The starting design was a 119-residue nanobody (VHH) set against a largely helical site on its target, DNA-directed RNA polymerase subunit beta from Rothia (the sequence may be just one domain of it).

Target: MSERERAETAQTQPEQQTQPEAQNQPEVGSQPGGLTPVERRILEVERRRFKHQGSKEKAIIAAGFTPIAYYQRLNVMLDDERVRAAAPQIIDVLRARRDTD

Starting nanobody: QVQLVESGGGLVQAGGSLRLSCGASGTSISIARLGWYRQASGKQRELVASISSRGRTNYADSVKGRFTISRDNAKNTVYLQMNSLKPEDTAVYYCKAIELLGGEFSRYWGQGTQVTVSS

The two are predicted to dock like this:
């Protein structure tokens, strides 16, 4: 029962999506970093520097997201203190850019 | 084209209540950080209340306990319930939305609605 999605090769869809909500998996996201796998993948993209927005969009897609879903989740993450506690350098920078006006 | 339109302002006696609404079109507010600002004649615009995409609220000290910000994502609308109004609350009230899209923060302001509190 290789959960890790081992491959989930024929993962016709489950996607981690089966978790976020139905979930109440006690330890999801509450483990060492407090970050879910989805959140970690988003932050990995955000740590990278891109010369062009098109290159970032390709990286977003390669990480398994549509651009819309990616930014929907990232916007929610910006206001989540649990995520901020786990990745302050990324979240604080983005918050500062949001609040610079 | 994104628009924010405030409504619900007007003249009210001190101690009264008003409910402001800000309807959005051209974008969904579900991921946005939303806020209400006000500007009294001759003064700088100030934050009154904000609400995050996850529903966490923050209030200016002068309105805590009297004003409540809320959002209804299904109606694409943010509200400000104003109770126990004082003449000092007289101002033009503006709603604002901020969201990150395509790597950039987009910021939208409404046109404002006048609130006048008579003594």
């Amino acid at each position: 029962m290789s959960e890790r999605e081992r491959a989930e090769t024929a993962q016709t869809q489950p996607e981690q999506q089966t978790q976020p909500e139905a979930q109440n998996q006690p330890e999801v996201g509450s483990q060492p970093g407090g970050l879910t796998p989805v959140e970690r993948r988003i932050l990995e993209v955000e740590r990278r520097r891109f010369k062009h927005q098109g290159s970032k969009e390709k990286a977003i897609i390669a990480a398994g997201f549509t651009p819309i879903a990616y930014y929907q989740r990232l916007n929610v993450m910006l206001d989540d203190e649990r995520v901020r506690a786990a990745a302050p350098q990324i979240i604080d920078v983005l918050r500062a850019r949001r609040d610079t006006d | 084209q994104v628009q924010l339109v405030e409504s619900g302002g007007g003249l009210v006696q001190a101690g009264g209540s008003l409910r402001l609404s800000c309807g959005a079109s051209g974008t969904s507010i579900s991921i946005a950080r939303l806020g209400w600002y006000r500007q009294a004649s001759g003064k700088q615009r100030e934050l009154v209340a904000s609400i995050s995409s996850r529903g966490r609220t923050n209030y200016a000290d002068s309105v805590k306990g009297r004003f409540t910000i809320s959002r209804d994502n299904a109606k694409n609308t943010v509200y400000l319930q104003m109770n126990s109004l004082k003449p000092e609350d007289t101002a033009v009230y503006y709603c604002k939305a901020i969201e990150l899209l395509g790597g950039e923060f987009s910021r939208y302001w409404g046109q404002g609605t006048q609130v006048t509190v008579s003594s």

Numbering runs sequentially along each chain, with no antibody scheme. Every structure and every gain or loss in binding described here was computed, and none was measured.

CDR3 made the broadest contact, stretching from the target's Tyr71, Leu74 and Leu78 to its Leu94, Arg97, Arg98 and terminal Asp101. CDR1 lay against the target's Gln72, Asn75 and Arg98, while CDR2 faced its Val76 and the acidic run of Asp79, Asp80 and Glu81. In each round, a script made changes to the best design so far, which I'll call the template.

Round 1 tried S53F in CDR2, where the serine only grazed the target's Asn75, Val76 and Asp79. The modelled interface deteriorated. The phenylalanine did settle against the target's Gln72, Asn75 and Val76, but the binder's Ile31 lost Asn75 and its Arg54 lost the salt bridge to Asp80. The ring probably made room for itself at its neighbours' expense.

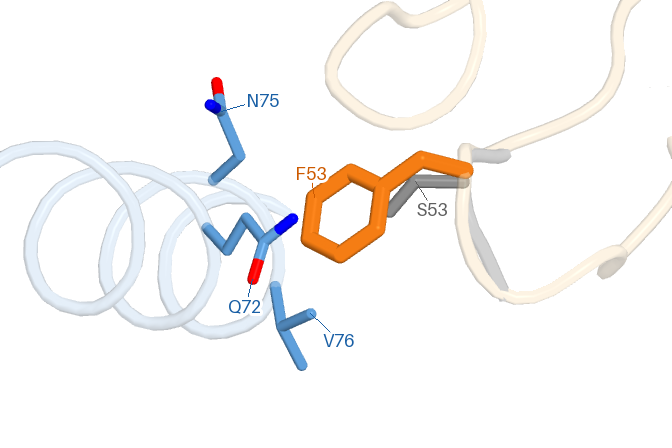
S53F beside the target's Gln72, Asn75 and Val76, with the old side chain in gray, the new one in orange and target residues in blue. These views use one predicted model apiece and draw its polar contacts as dashes; the description keeps to bonds found in a majority of the models.

Round 2 made I98D in CDR3, replacing an isoleucine that leaned on the target's Arg98. The modelled interface deteriorated sharply, and no reliable placement of the binder emerged. An aspartate beside an arginine sounds attractive, but this spot may be too enclosed to repay the cost of stripping water from a carboxylate.

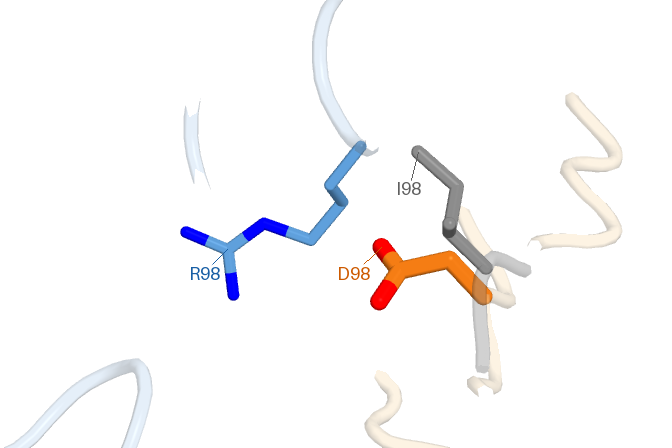
Close-up of I98D with the target's Arg98.

In round 3 the change was R107H. This CDR3 arginine hydrogen-bonded to the backbone of the target's Arg97 and Arg98, rested against Arg98 and Asp101, and formed a salt bridge with Asp101. The result was a poorer modelled interface. Histidine kept only Asp101, touching it and bonding to its backbone. Being shorter and mostly uncharged, it presumably could not serve the exposed carbonyls at the end of the helix as arginine had.

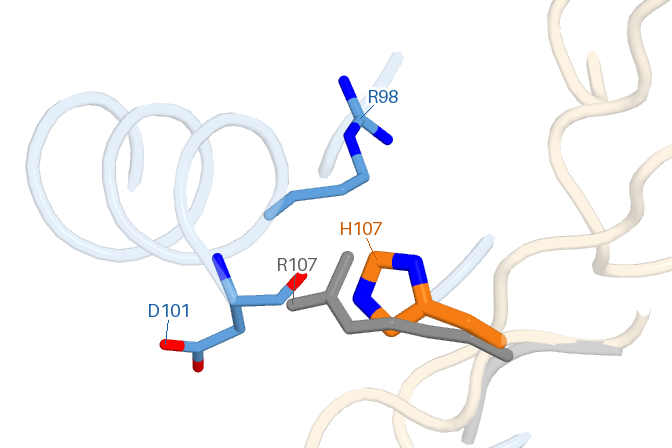
R107H shown with the target's Arg98 and Asp101.

Round 4 brought E99G, at a CDR3 glutamate that merely brushed the target's Asn75. The modelled interface deteriorated badly, leaving the binding mode uncertain. So faint a contact doesn't explain that. My guess is that glycine made the loop too flexible to hold its shape.

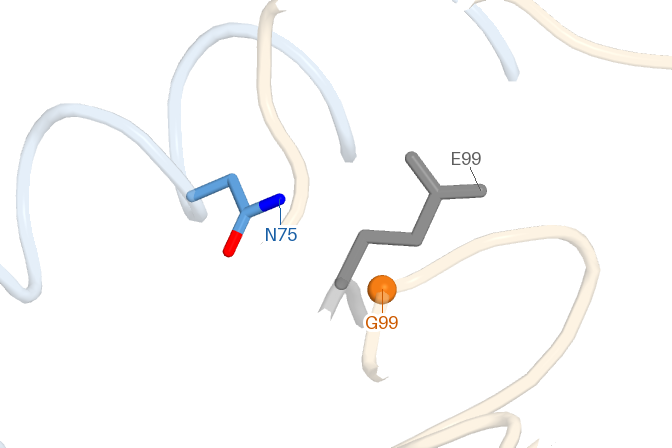
Position of E99G relative to the target's Asn75.

Round 5 tested I31N in CDR1, where the isoleucine sat against the target's Gln72 and Asn75. The modelled interface was essentially unchanged, and the template stayed. Asparagine touched the same residues, which suggests that this polar patch did not need a greasy partner.

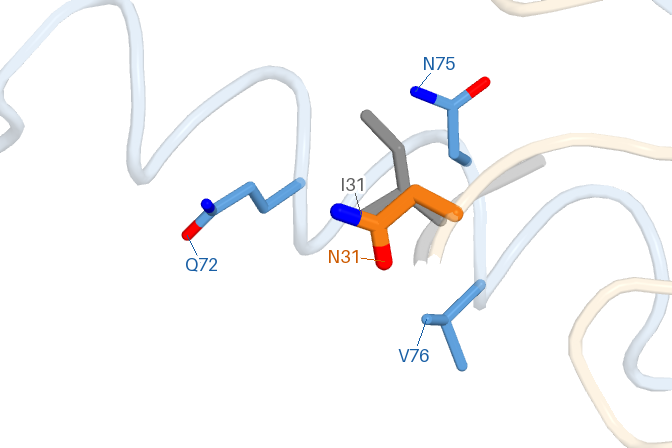
I31N next to the target's Gln72, Asn75 and Val76.

Round 6 combined R54G, L100T and G103S. In CDR2, Arg54 had lain against the target's Val76 and salt-bridged its Asp80. In CDR3, Leu100 had nestled against the target's Tyr71 and Leu74 with a backbone hydrogen bond to Asn75, and the backbone of Gly103 had bonded to Tyr71 and Arg97. Together the changes made the modelled interface deteriorate.

Gly54 made no lasting contact, Thr100 kept Tyr71 and a bond to Asn75 but lost Leu74, and Ser103 bonded to the target's Gln53 instead. The binder's Gly102 picked up a backbone bond to Tyr71, while its Ile31 slipped off Asn75 and its Phe105 off Leu94. Lost packing and the missing salt bridge are plausible causes, though the blame can't be assigned to one change.

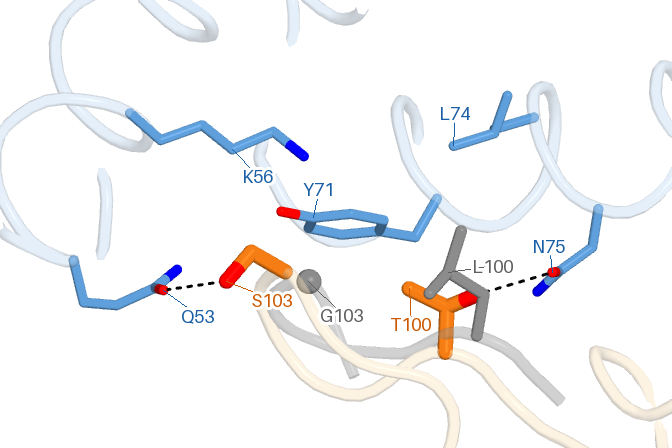
L100T and G103S among the target's Gln53, Lys56, Tyr71, Leu74 and Asn75.

R33I followed in round 7. This CDR1 arginine lay against the target's Arg98, putting like charges close together. Replacing it caused the modelled interface to deteriorate, and the complex could no longer be placed with confidence. Arginines can stack despite their charge, and the target has acidic residues nearby, so the apparent repulsion may have hidden a useful interaction.

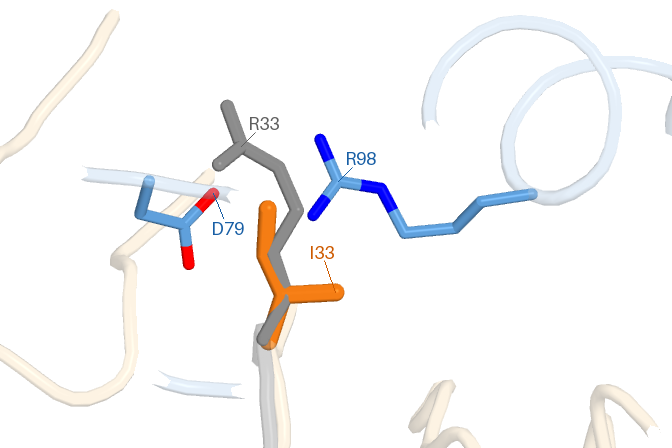
R33I with the target's Asp79 and Arg98.

Round 8 took G103S alone, at the glycine whose backbone bonded to the target's Tyr71 and Arg97. The modelled interface held about level, and the change was not kept. Serine retained the Arg97 bond and lost the one to Tyr71, while the binder's Glu104 gained a salt bridge to Arg97, perhaps an even trade. This points toward the other changes as the trouble in round 6.

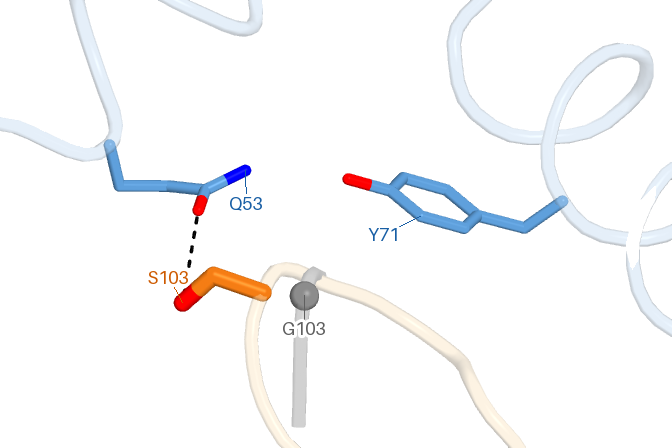
G103S near the target's Gln53 and Tyr71.

Round 9 grouped S52H, I98M and R107L. Ser52 in CDR2 had touched the target's Asp79, Ile98 its Arg98, and Arg107 its Arg97, Arg98 and Asp101. A steep deterioration of the modelled interface followed, with no dependable pose. Leucine cannot make the side-chain hydrogen bonds or salt bridge of Arg107, which fits round 3, but the other changes may have contributed too.

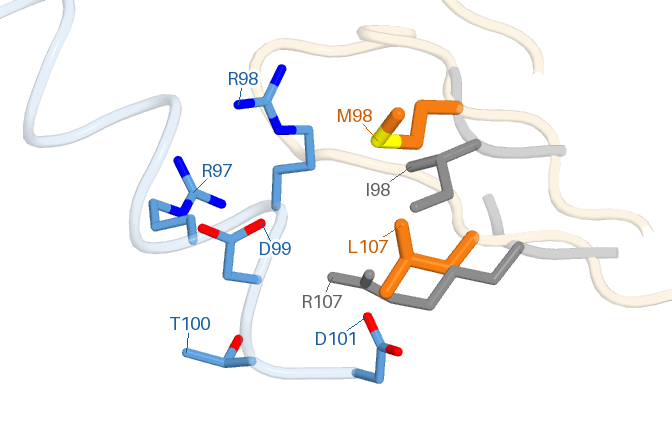
R107L and I98M alongside the target's Arg97, Arg98, Asp99, Thr100 and Asp101.

Round 10 applied S52A, G102A and F105I. Ser52 sat against the target's Asp79, and Gly102 skimmed its Gln53 and Tyr71. Phe105, in CDR3, was lodged among the target's Leu78, Leu94, Arg97 and Arg98. The modelled interface came out far poorer, without a trustworthy arrangement of the chains. Those leucines and arginine stems offer a good seat for a flat ring, which isoleucine might fill badly, though that change was not isolated.

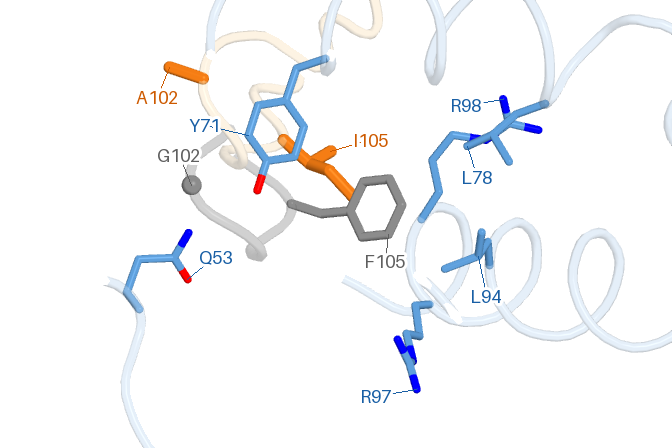
F105I and G102A with the target's Gln53, Tyr71, Leu78, Leu94, Arg97 and Arg98.

Round 11 tried G103L, again at the glycine that reached the target's Tyr71 and Arg97 through its backbone. The modelled interface improved greatly, and this variant became the template. Leucine kept the Arg97 bond and extended to the target's His52, Gln53 and Lys56. The binder's Leu101 also came to rest on Tyr71, and its Gly102 formed backbone bonds to Lys56 and Tyr71. The larger nonpolar side chain seems to have covered surface that glycine and serine could not, steadying the loop tip as it did so.

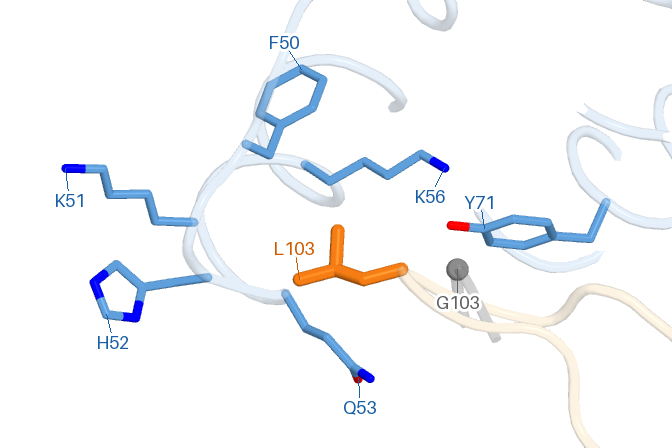
G103L beside the target's Phe50, Lys51, His52, Gln53, Lys56 and Tyr71.

Round 12 introduced I31T, R54S and F105Q. Ile31 lay on the target's Gln72 and Asn75, Arg54 now spanned its Val76, Asp79 and Asp80, and Phe105 still occupied the pocket by Leu78 and Leu94. The modelled interface deteriorated heavily, and no convincing pose remained. Since position 31 had accepted a polar residue before, I suspect the glutamine in a nonpolar pocket or the shortened side chain at 54.

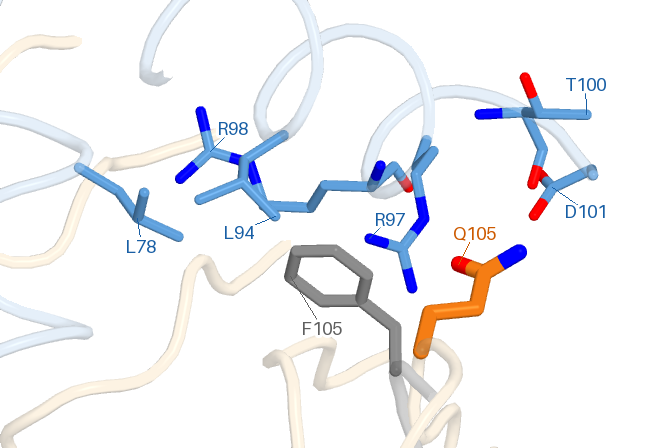
F105Q with the target's Leu78, Leu94, Arg97, Arg98, Thr100 and Asp101.

In round 13, G102V, E104R and F105I all fell within CDR3. Gly102 had supplied backbone bonds to the target's Lys56 and Tyr71, Glu104 a salt bridge to its Arg97, and Phe105 the ring in the pocket. Here the modelled interface deteriorated severely, and the binder's position was unresolved. Each change offered a possible cause: valine restricts a turn, arginine would repel Arg97, and isoleucine lacks the ring.

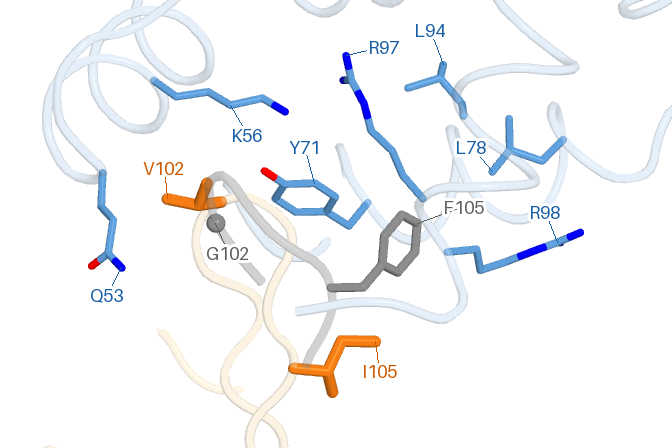
G102V and F105I amid the target's Gln53, Lys56, Tyr71, Leu78, Leu94, Arg97 and Arg98.

Round 14 consisted of R54K, L100T and L103D. Arg54 had covered the target's Val76, Asp79 and Asp80, Leu100 its Tyr71, Leu74 and Asn75, and Leu103 its His52, Gln53, Lys56 and Arg97. The modelled interface deteriorated, and the binder adopted a different pose. Lys54 ended up near the like charge of the target's Arg98, Thr100 hardly reached Arg97 and Arg98, and Asp103 touched only Lys56. Giving up both leucines probably loosened the grip that had set the orientation.

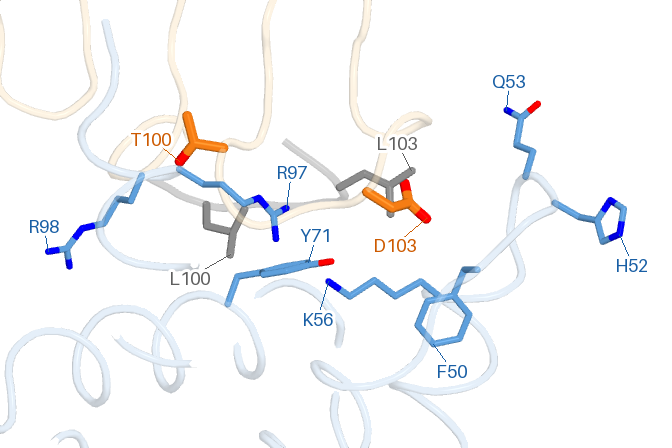
L103D and L100T with the target's Phe50, His52, Gln53, Lys56, Tyr71, Arg97 and Arg98.

Round 15 put together R33K, G102N and F105N. In this template Arg33 salt-bridged the target's Asp79 as well as lying against its Arg98, while Gly102 bonded to Lys56 and Tyr71 and Phe105 filled its pocket. The deterioration in the modelled interface was large, with no credible docking. Lysine preserves charge but not arginine's flat end, and asparagine is small and polar for the site at 105, so either could have mattered, as could losing the glycine.

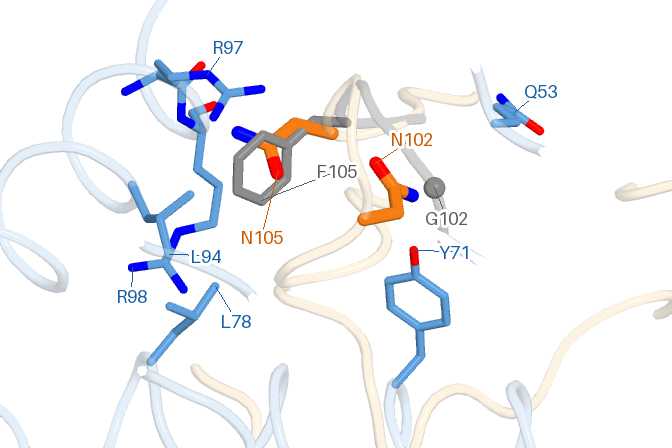
G102N and F105N shown with the target's Gln53, Tyr71, Leu78, Leu94, Arg97 and Arg98.

Round 16 made R54L, L101F and S106L. Arg54 lay across the target's Val76, Asp79 and Asp80, salt-bridging the last. In CDR3, Leu101 touched the target's Tyr71, and Ser106 had no steady partner. The modelled interface improved, and all three changes went into the template.

Leu54 covered the same residues without the salt bridge, Phe101 stayed on Tyr71, and Leu106 remained out of contact. The gain may have come from nonpolar packing on Val76 or from an aromatic pairing with Tyr71. Either way, the Asp80 salt bridge was dispensable in this combination.

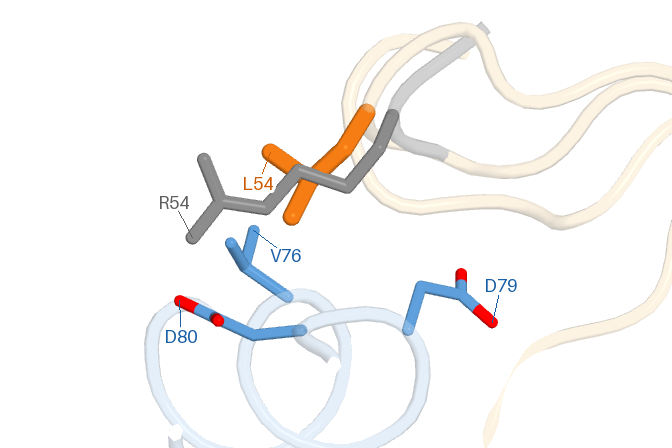
R54L against the target's Val76, Asp79 and Asp80.

Round 17 tested I31L, L100P and F105M. Ile31 adjoined the target's Gln72 and Asn75, Leu100 sat on its Tyr71 and Leu74 with a backbone bond to Asn75, and Phe105 lay among Leu78, Leu94, Arg97 and Arg98. The modelled interface deteriorated markedly, yielding no pose worth trusting. All the replacements were nonpolar, so shape may have been the issue. Proline constrains the backbone and has no amide hydrogen to donate, and methionine lacks a rigid, flat face.

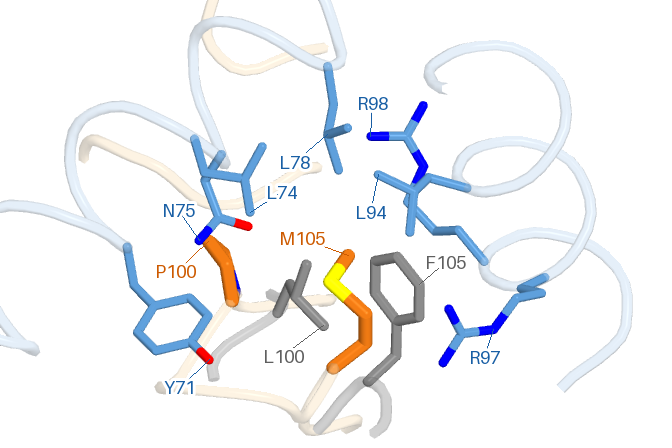
L100P and F105M with the target's Tyr71, Leu74, Asn75, Leu78, Leu94, Arg97 and Arg98.

Round 18 brought S28T, I98T and E99F. Ser28 in CDR1 had no consistent contact, Ile98 leaned on the target's Arg98, and Glu99 just reached its Asn75. An improvement in the modelled interface made this the new template. Each new residue behaved much like the old one, and the only added contact was between the binder's Arg33 and the target's Asp99, so the contacts explain little. Threonine keeps isoleucine's branching without aspartate's charge, and phenylalanine may support the loop in a way glycine could not.

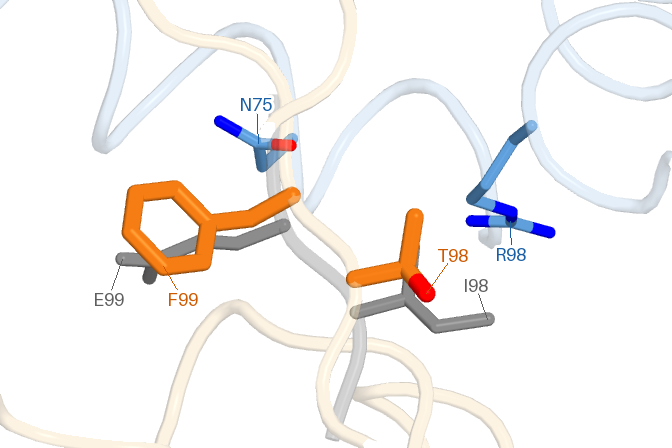
I98T and E99F near the target's Asn75 and Arg98.

That variant was the best overall, carrying S28T, R54L, I98T, E99F, L101F, G103L and S106L. Its modelled interface was confidently predicted and greatly improved over the start.

Final nanobody: QVQLVESGGGLVQAGGSLRLSCGASGTTISIARLGWYRQASGKQRELVASISSLGRTNYADSVKGRFTISRDNAKNTVYLQMNSLKPEDTAVYYCKATFLFGLEFLRYWGQGTQVTVSS

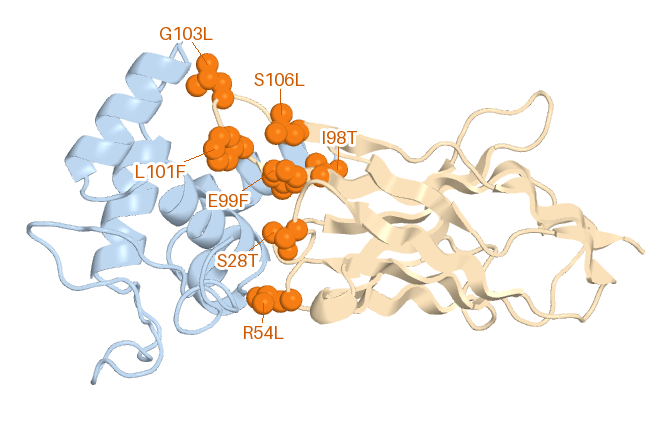
The whole final complex, with the target in pale blue, the binder in pale orange and the side chains that differ from the start as orange spheres.

For this target, the predictions favor a CDR3 that covers the nonpolar patches: Leu103 against the target's His52, Gln53 and Lys56, Leu100 and Phe101 on its Tyr71, and Phe105 in the pocket by Leu78 and Leu94. The case for Leu103 is the cleanest, because it was tested alone. Every variant that replaced Phe105, Leu100 or Gly102 scored lower, but always with other changes present.

Around that core, they favor charged partners for the target's polar rim. In the final model, the binder's Arg33 salt-bridged Asp99 and Asp101, its Lys96 and framework Tyr37 also engaged Asp101, its Glu104 paired with Arg97, and its Arg56 paired with Glu81. Arg107 bonded to the backbone at the end of the target's helix. Small serines at binder positions 52 and 53 suited the target's Asp79, leucine served at 54, and either isoleucine or asparagine at 31.

The predictions argue against a bulky ring at binder position 53, aspartate at 98, glycine at 99, and giving up the arginines at 33 or 107.